# Fitting a minibinder to a basic patch on a DUF6950 protein

A surface rich in lysine and arginine poses a double problem: the charged tips of these side chains need polar partners, while their flexible hydrocarbon stems favor nonpolar cover. The target here, a DUF6950 domain-containing protein, presents such a patch on a helix and its adjoining loop.

Target sequence: MRHRDWTTRLNDVIKAAQGRPFSWGEFDCCLFAADCSNAVCGVDPAEQYRGSYKTEAGAKRALKRRHGSLEAAWDACFARVAVPFIQRGDVVMYEAPAGRSMAVFWAGDYWATTDDGVARVVCEPLSAWRVE

Starting 92-residue minibinder: QNFTEEELEPLFADVDAKYPNPSPEIEKLIDEAFNFSDLTLLYGDPAKSRAEKLAEVEAHLDEKIAEAKNAEVRAAWEGMRESYRKFAAEFQ

Structure prediction before any mutation:
């Protein structure tokens, strides 16, 4: 169930994230999406991952070992939603140039980590989850 | 000279096979060992030889064994060191 003030919490997380440097295991595309989820409803899909890896190779191994895939990690926490029914506060998976990545739908845009920090991205969601 | 992800796969697989359902505490020790290995063997200083890098990883494991707070933690580190020694023997 979403927090009563989830819109304020999510906005604050996205604003704060725009100043954070990318760091595997501390702040990356999956951890940003998990921070947004936690702000919206208090559920952190990345709880067991935070600080457990320090490299891209380490992130891949951690996902395979714990849940099998990025999708499986999000399935363990939330129900899937069909792309036409994505609502603000929901999280999506999309294909980024560097591989599968996560974004949050907010204020009419998808937000994700990029080379220039957290920013709006143009994406075609492959999968989506109702964050609640 | 750094290793590749493919070259390290057998090492990580050997450790995973020894600890298929680790407790949260043992899982954290495995994470620490694999992170040190990534930063030394995979993404480390390319001017260092592979033998030098493997020696650094073993020295790290030796330190963790010496620091172990109890027998279970010590056995976990010793089991991982066995996997790393087996792996290192293939690159001599």
């Amino acid at each position: 169930m979403r927090h009563r003030d989830w819109t304020t919490r999510l906005n604050d997380v996205i604003k704060a994230a725009q100043g954070r440097p990318f760091s595997w295991g501390e702040f990356d595309c999956c951890l940003f999406a998990a921070d947004c989820s936690n702000a919206v409803c208090g559920v952190d899909p990345a709880e067991q991952y935070r600080g457990s890896y320090k490299t891209e190779a380490g992130a891949k191994r951690a996902l395979k070992r714990r849940h099998g895939s990025l999708e499986a990690a999000w399935d363990a926490c939330f129900a899937r939603v069909a792309v036409p029914f994505i609502q603000r506060g929901d999280v999506v998976m999309y294909e980024a140039p560097a591989g599968r990545s996560m974004a949050v739908f907010w204020a009419g845009d998808y937000w994700a980590t990029t080379d220039d920090g957290v920013a709006r991205v143009v994406c075609e969601p492959l999968s989506a989850w109702r964050v609640e | 000279q750094n290793f590749t992800e493919e070259e390290l796969e057998p090492l990580f697989a050997d450790v995973d096979a020894k600890y298929p359902n680790p407790s949260p505490e043992i899982e954290k020790l495995i994470d620490e060992a694999f992170n040190f290995s990534d930063l030394t063997l995979l993404y480390g200083d390319p001017a260092k030889s592979r033998a030098e890098k493997l020696a650094e990883v073993e020295a790290h494991l030796d330190e963790k064994i010496a620091e172990a707070k109890n027998a279970e933690v010590r056995a976990a580190w010793e089991g991982m060191r066995e996997s790393y020694r087996k792996f290192a023997a293939e690159f001599q």

The target's loop runs from Ser52 to Thr55, and its helix carries Ala57, Lys60, Arg61, Lys64, Arg65 and Arg66. All structures and outcomes here are computed predictions, plausible but untested by experiment. Each candidate makes substitutions in the binder, starting from the best design so far.

## Tyrosine 43 to phenylalanine

Tyr43, on the binder's second helix, rests against the target's Thr55 and Ala57. With phenylalanine, the modelled interface deteriorates, so tyrosine stays. The ring still meets Thr55 but loses Ala57, suggesting that the hydroxyl helps it reach both.

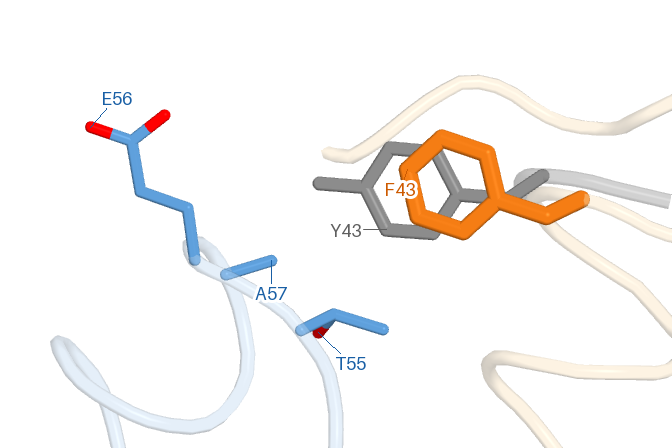
Tyrosine 43 to phenylalanine beside Thr55, Glu56 and Ala57, with the old side chain gray, the new orange and target residues blue. The close-ups each come from a single predicted structure, whose polar contacts are dashed; the text counts only contacts that most of the models share.

## Leucine 39 to phenylalanine

Leu39, a turn earlier, lies against the target's Thr55. This substitution is predicted to be neutral and is not kept. Phenylalanine also reaches the target's Lys54, but the extra coverage apparently adds little.

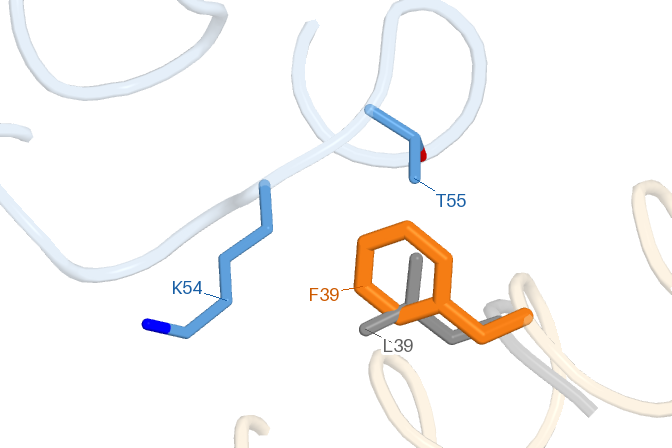
Leucine 39 to phenylalanine, with target Lys54 and Thr55.

## Aspartate 16 to tyrosine and leucine 42 to isoleucine

Asp16, on the first helix, only grazes the target's Arg65, as Leu42 on the second does Ala57. The modelled interface improves, and both substitutions are carried forward. Tyr16 now lies against Arg65, which loses its salt bridge to the binder's Asp31, while Ile42 remains marginal. Aromatic rings suit arginine's flat charged group, a plausible explanation, although neither substitution is tested alone.

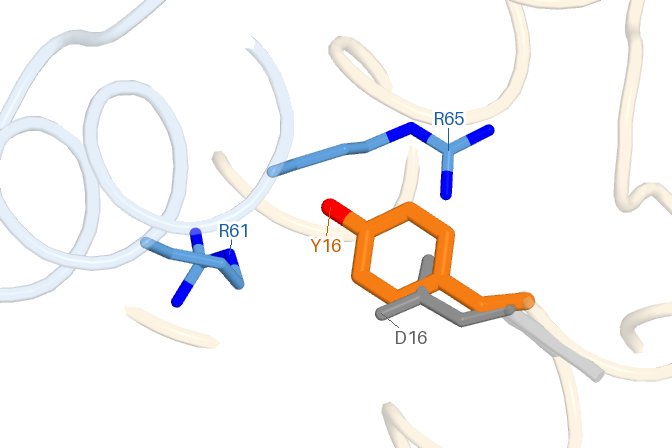
Aspartate 16 to tyrosine, with target Arg61 and Arg65.

## Aspartate 14 to glutamate

Asp14, on the first helix, has no lasting contact with the target. Lengthening it is predicted to impair binding severely, so aspartate stays. Glutamate finds no partner either, and the contacts do not explain the loss.

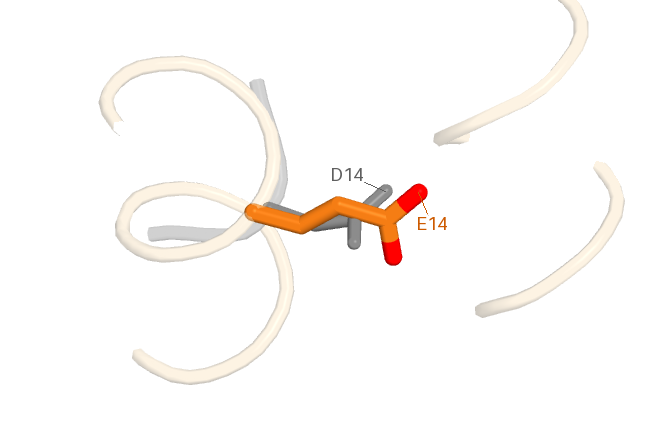
Aspartate 14 to glutamate, with the old binder overlaid on the new pose and no target residue nearby.

## Isoleucine 42 to leucine and aspartate 62 to glutamate

Ile42 skims the target's Ala57, while Asp62, on the third helix, has no stable target partner. The modelled interaction gets much weaker, and the pair is dropped. Leu42 brushes the target's Arg61 instead and Glu62 remains unengaged, changes too small to explain the result.

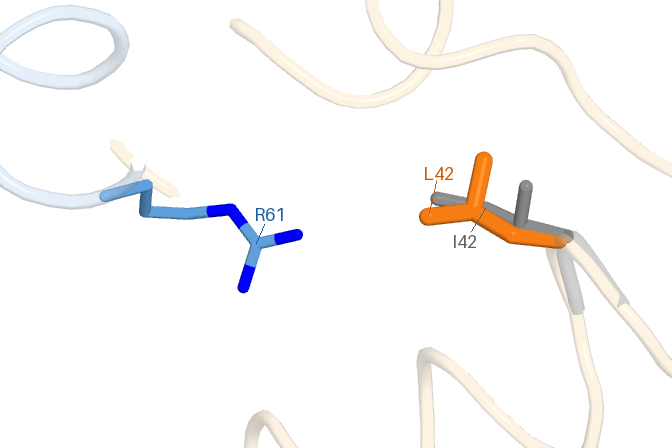
Isoleucine 42 to leucine near target Arg61, with the old binder overlaid on the new pose.

## Glutamate 27 to arginine and aspartate 38 to valine

On the second helix, Glu27 forms salt bridges with the target's Arg65 and Arg66, while Asp38 pairs with Arg61 and hydrogen-bonds to Thr55. The candidate is predicted to be strongly deleterious and is discarded. The binder changes pose, with Arg27 unengaged and Val38 grazing the target's Arg120. Removing acids and adding positive charge probably spoils the match to this basic patch.

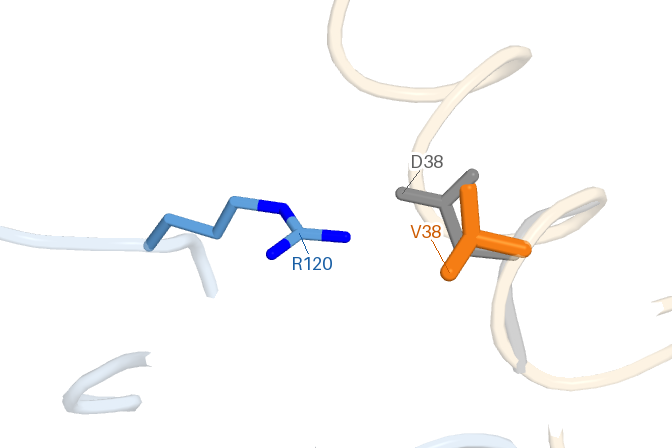
Aspartate 38 to valine near target Arg120, with the old binder overlaid on the new pose.

## Aspartate 38 to glutamate and aspartate 62 to glutamate

Asp38 links the target's Thr55 and Arg61, whereas Asp62 holds no target residue. Together these substitutions are predicted to improve binding, and both are kept. Glu38 retains the Arg61 salt bridge but releases Thr55, and Glu62 stays unengaged. The binder's Asp31 and Asn35 now also bond to Arg61, though Asn35 loses a hydrogen bond to the target's Lys54 backbone. The benefit may come from this richer network around Arg61.

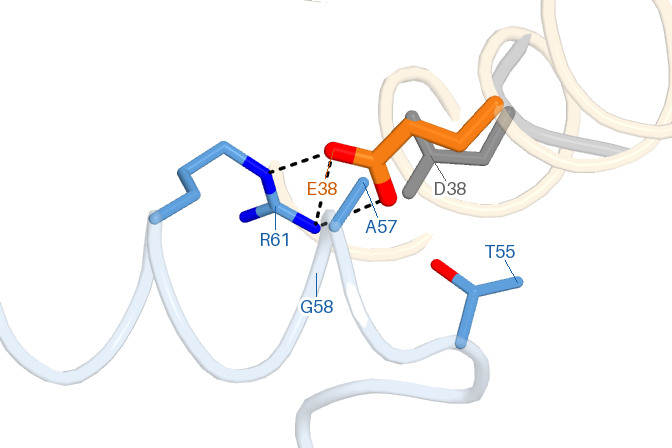
Aspartate 38 to glutamate, with target Thr55, Ala57, Gly58 and Arg61.

## Tyrosine 16 to tryptophan and phenylalanine 34 to tryptophan

Tyr16 covers the target's Arg65, and Phe34, on the second helix, covers Arg61. The modelled interface deteriorates sharply, so neither substitution is kept. Each tryptophan retains its partner, and the binder's Glu38 gains a hydrogen bond to target Thr55. The larger rings may fit awkwardly, but the contacts show no clear cause.

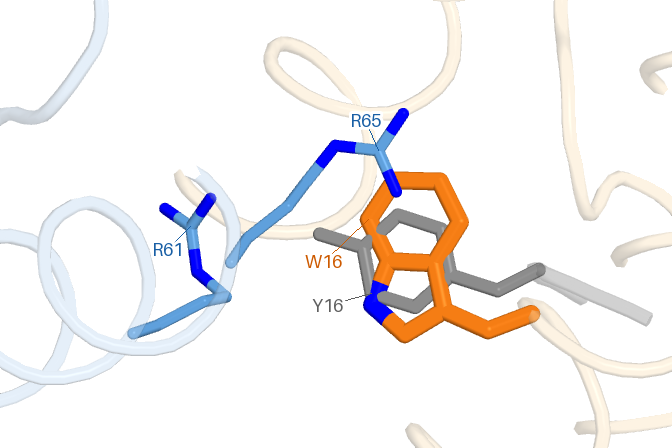
Tyrosine 16 to tryptophan, with target Arg61 and Arg65.

## Tyrosine 16 to alanine and proline 22 to isoleucine

Tyr16 leans on the target's Arg65, which Pro22, in a binder loop, only brushes. A large loss of binding is predicted, and the candidate is set aside. Neither new residue holds the target. Lost aromatic cover or loop rigidity may outweigh the new bonds from binder Asp31 and Glu38 to target Arg65 and Thr55, respectively.

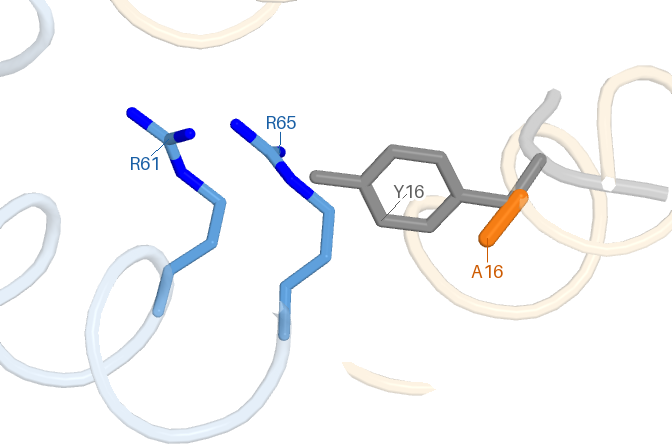
Tyrosine 16 to alanine, with target Arg61 and Arg65.

## Proline 22 to leucine and glutamate 27 to aspartate

Pro22 sits at the edge of the target's Arg65, with which Glu27 forms a salt bridge. This pair makes the modelled interaction far weaker and is dropped. Leu22 has no steady partner, and Asp27 pairs with the target's Lys64 instead. A shorter acid or a looser loop could be responsible.

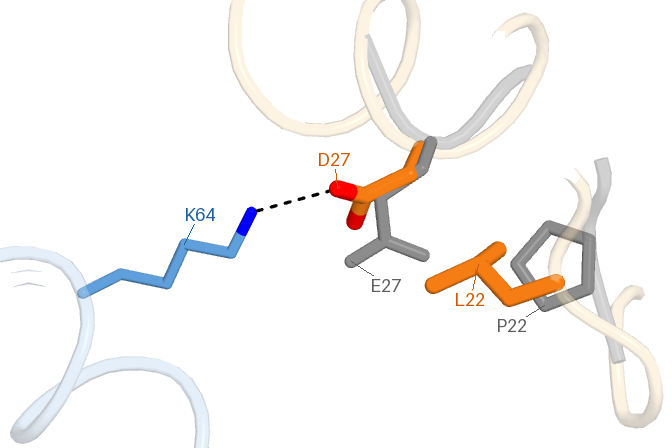
Glutamate 27 to aspartate and proline 22 to leucine, with target Lys64 and the old binder overlaid on the new pose.

## Phenylalanine 34 to isoleucine and glutamate 38 to tryptophan

Phe34 and Glu38 both engage the target's Arg61, by ring and by charge. Replacing them is predicted to be highly deleterious, so both remain. The binder can no longer be placed reliably, perhaps because Arg61 loses aromatic cover and a countercharge together.

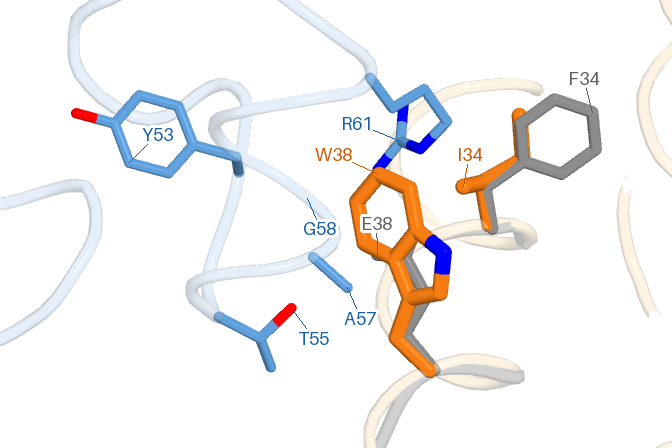
Phenylalanine 34 to isoleucine and glutamate 38 to tryptophan, overlaid on the earlier pose near target Tyr53, Thr55 and Arg61.

## Asparagine 35 to methionine

Asn35, on the second helix, hydrogen-bonds to the target's Ser52 backbone and to Arg61, and nestles against Tyr53 and Lys54. The modelled interface deteriorates greatly, so asparagine stays. The binder relocates, setting Met35 against the target's Trp111 and Ala119. Methionine cannot reproduce the amide's hydrogen bonds, which likely anchor the original pose.

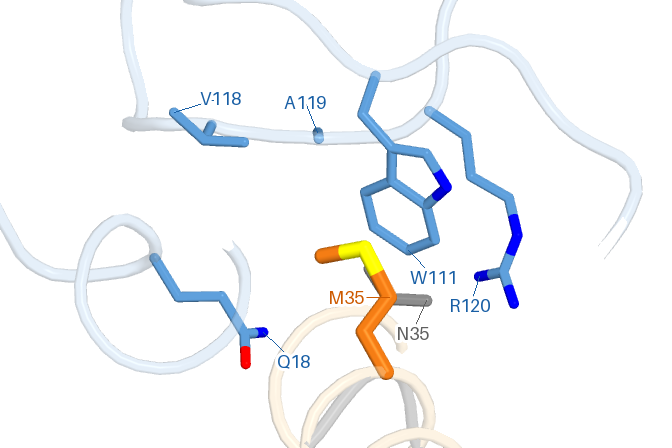
Asparagine 35 to methionine near target Trp111 and Ala119, with the old binder overlaid on the new pose.

## Serine 37 to isoleucine

Ser37, on the second helix, makes no persistent target contact. Isoleucine is predicted to be beneficial and joins the best design so far. It has no target partner either, yet the binder's Tyr16 now touches and hydrogen-bonds to target Arg61, and the backbone of binder Tyr19 bonds to target Arg65. The effect seems indirect, possibly through better packing between the binder's helices.

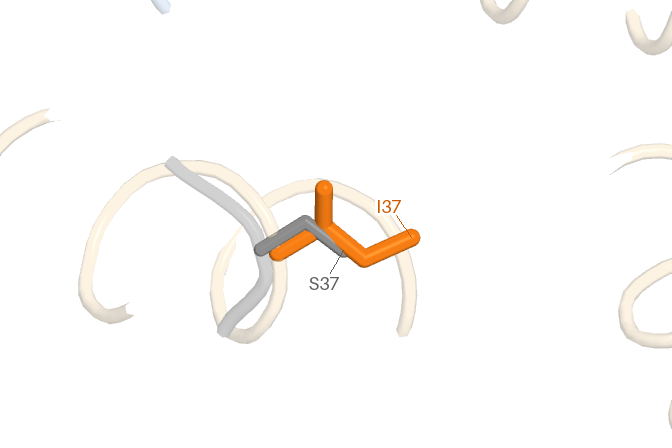
Serine 37 to isoleucine, with no target residue close enough to draw.

## Glutamate 5 to glutamine and tyrosine 16 to isoleucine

Glu5, on the first helix, touches the target's Ala57 and forms a salt bridge with Lys60, while Tyr16 spans Arg61 and Arg65. The substitutions are predicted to impair binding greatly and are discarded. No dependable pose emerges, which could reflect the lost charge, the lost ring or both.

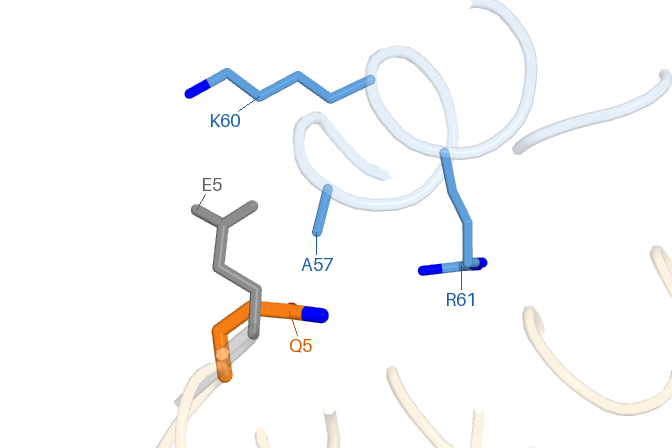
Glutamate 5 to glutamine, with target Ala57, Lys60 and Arg61.

## Asparagine 35 to arginine and tyrosine 43 to phenylalanine

Asn35 connects the target's loop and Arg61, while Tyr43 contacts Thr55 and now hydrogen-bonds to the Ala57 backbone. The modelled interaction gets much weaker, and neither substitution survives. The binder's placement becomes uncertain. Arginine may crowd the loop or repel Arg61, and phenylalanine lacks the bonding hydroxyl.

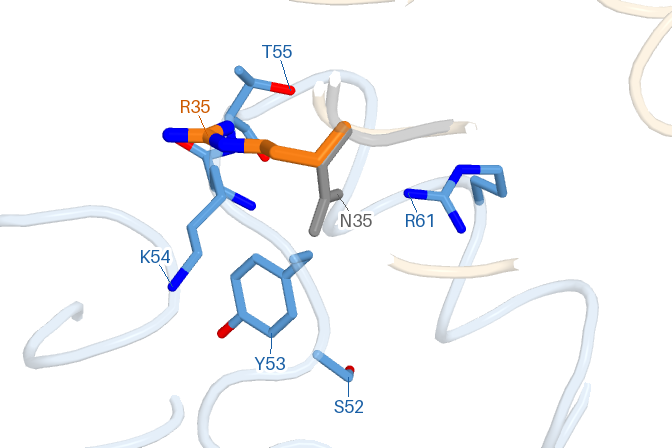
Asparagine 35 to arginine, overlaid on the earlier pose near target Ser52 to Thr55 and Arg61.

## Proline 22 to alanine

Pro22 lightly touches the target's Arg65. Predicted binding is essentially unchanged with alanine, so proline stays. Ala22 makes the same glancing contact, although the binder's Glu27 loses a salt bridge to target Arg66. Proline's rigidity therefore seems dispensable here.

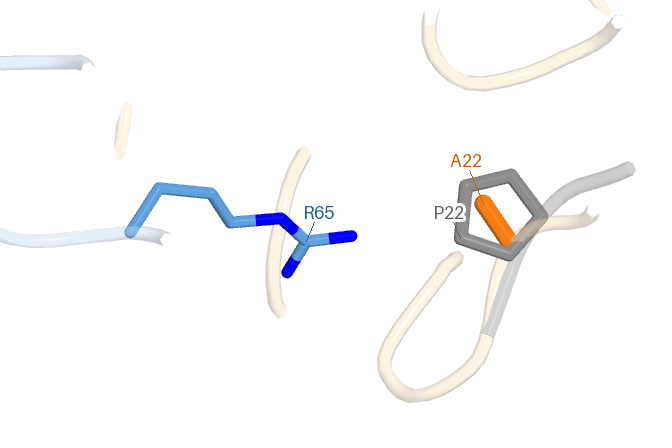
Proline 22 to alanine, with target Arg65.

## Tyrosine 19 to histidine and asparagine 35 to serine

Tyr19, in a binder loop, bonds through its backbone to the target's Arg65, while Asn35 holds the target's loop and Arg61. The modelled interface deteriorates markedly, and the pair is dropped. In the altered pose, His19 is unengaged and Ser35 only skims Arg61. Serine may be too short to replace asparagine, though histidine could also contribute.

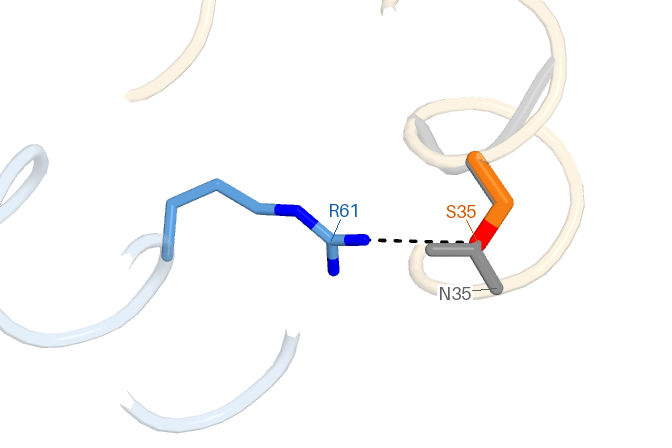
Asparagine 35 to serine near target Arg61, with the old binder overlaid on the new pose.

## What this target wants from a binder

The best design overall carries Tyr16, Ile37, Glu38, Ile42 and Glu62, and its modelled interface is confidently placed and far better than the starting one.

Final sequence: QNFTEEELEPLFADVYAKYPNPSPEIEKLIDEAFNFIELTLIYGDPAKSRAEKLAEVEAHLEEKIAEAKNAEVRAAWEGMRESYRKFAAEFQ

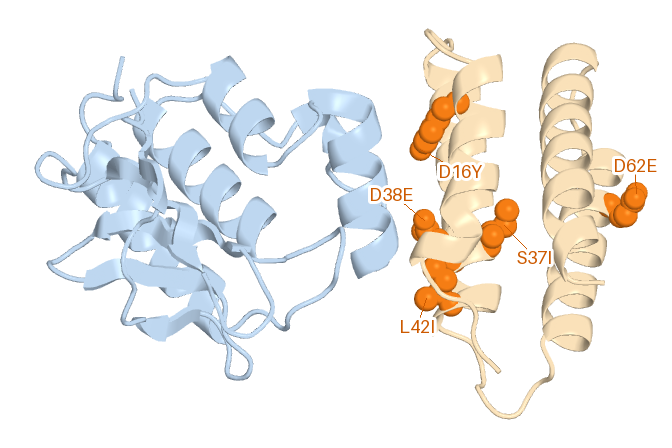
The final complex, with the target pale blue, the binder pale orange and side chains that differ from the start as orange spheres.

The predictions favor surrounding the target's basic residues with both acids and rings. The binder's Asp31 and Glu38 pair with Arg61, Glu27 and Asp31 with Arg66, Glu5 with Lys60, and Glu9 with Lys64. Its Phe12, Tyr16 and Phe34 cover Arg61, and Tyr16 extends to Arg65.

Along the target's loop, the predictions favor asparagine at binder position 35 and tyrosine at 43, both able to hydrogen-bond to target backbone, with leucine or phenylalanine at 39. Isoleucine at 37 appears to help indirectly.

They disfavor replacing Asn35 or removing the Tyr43 hydroxyl, as well as combinations that remove interface acids or swap the rings at 16 and 34 for bulkier or nonaromatic groups. Positions without target contacts also deserve care, since even glutamate at 14 is predicted to be costly.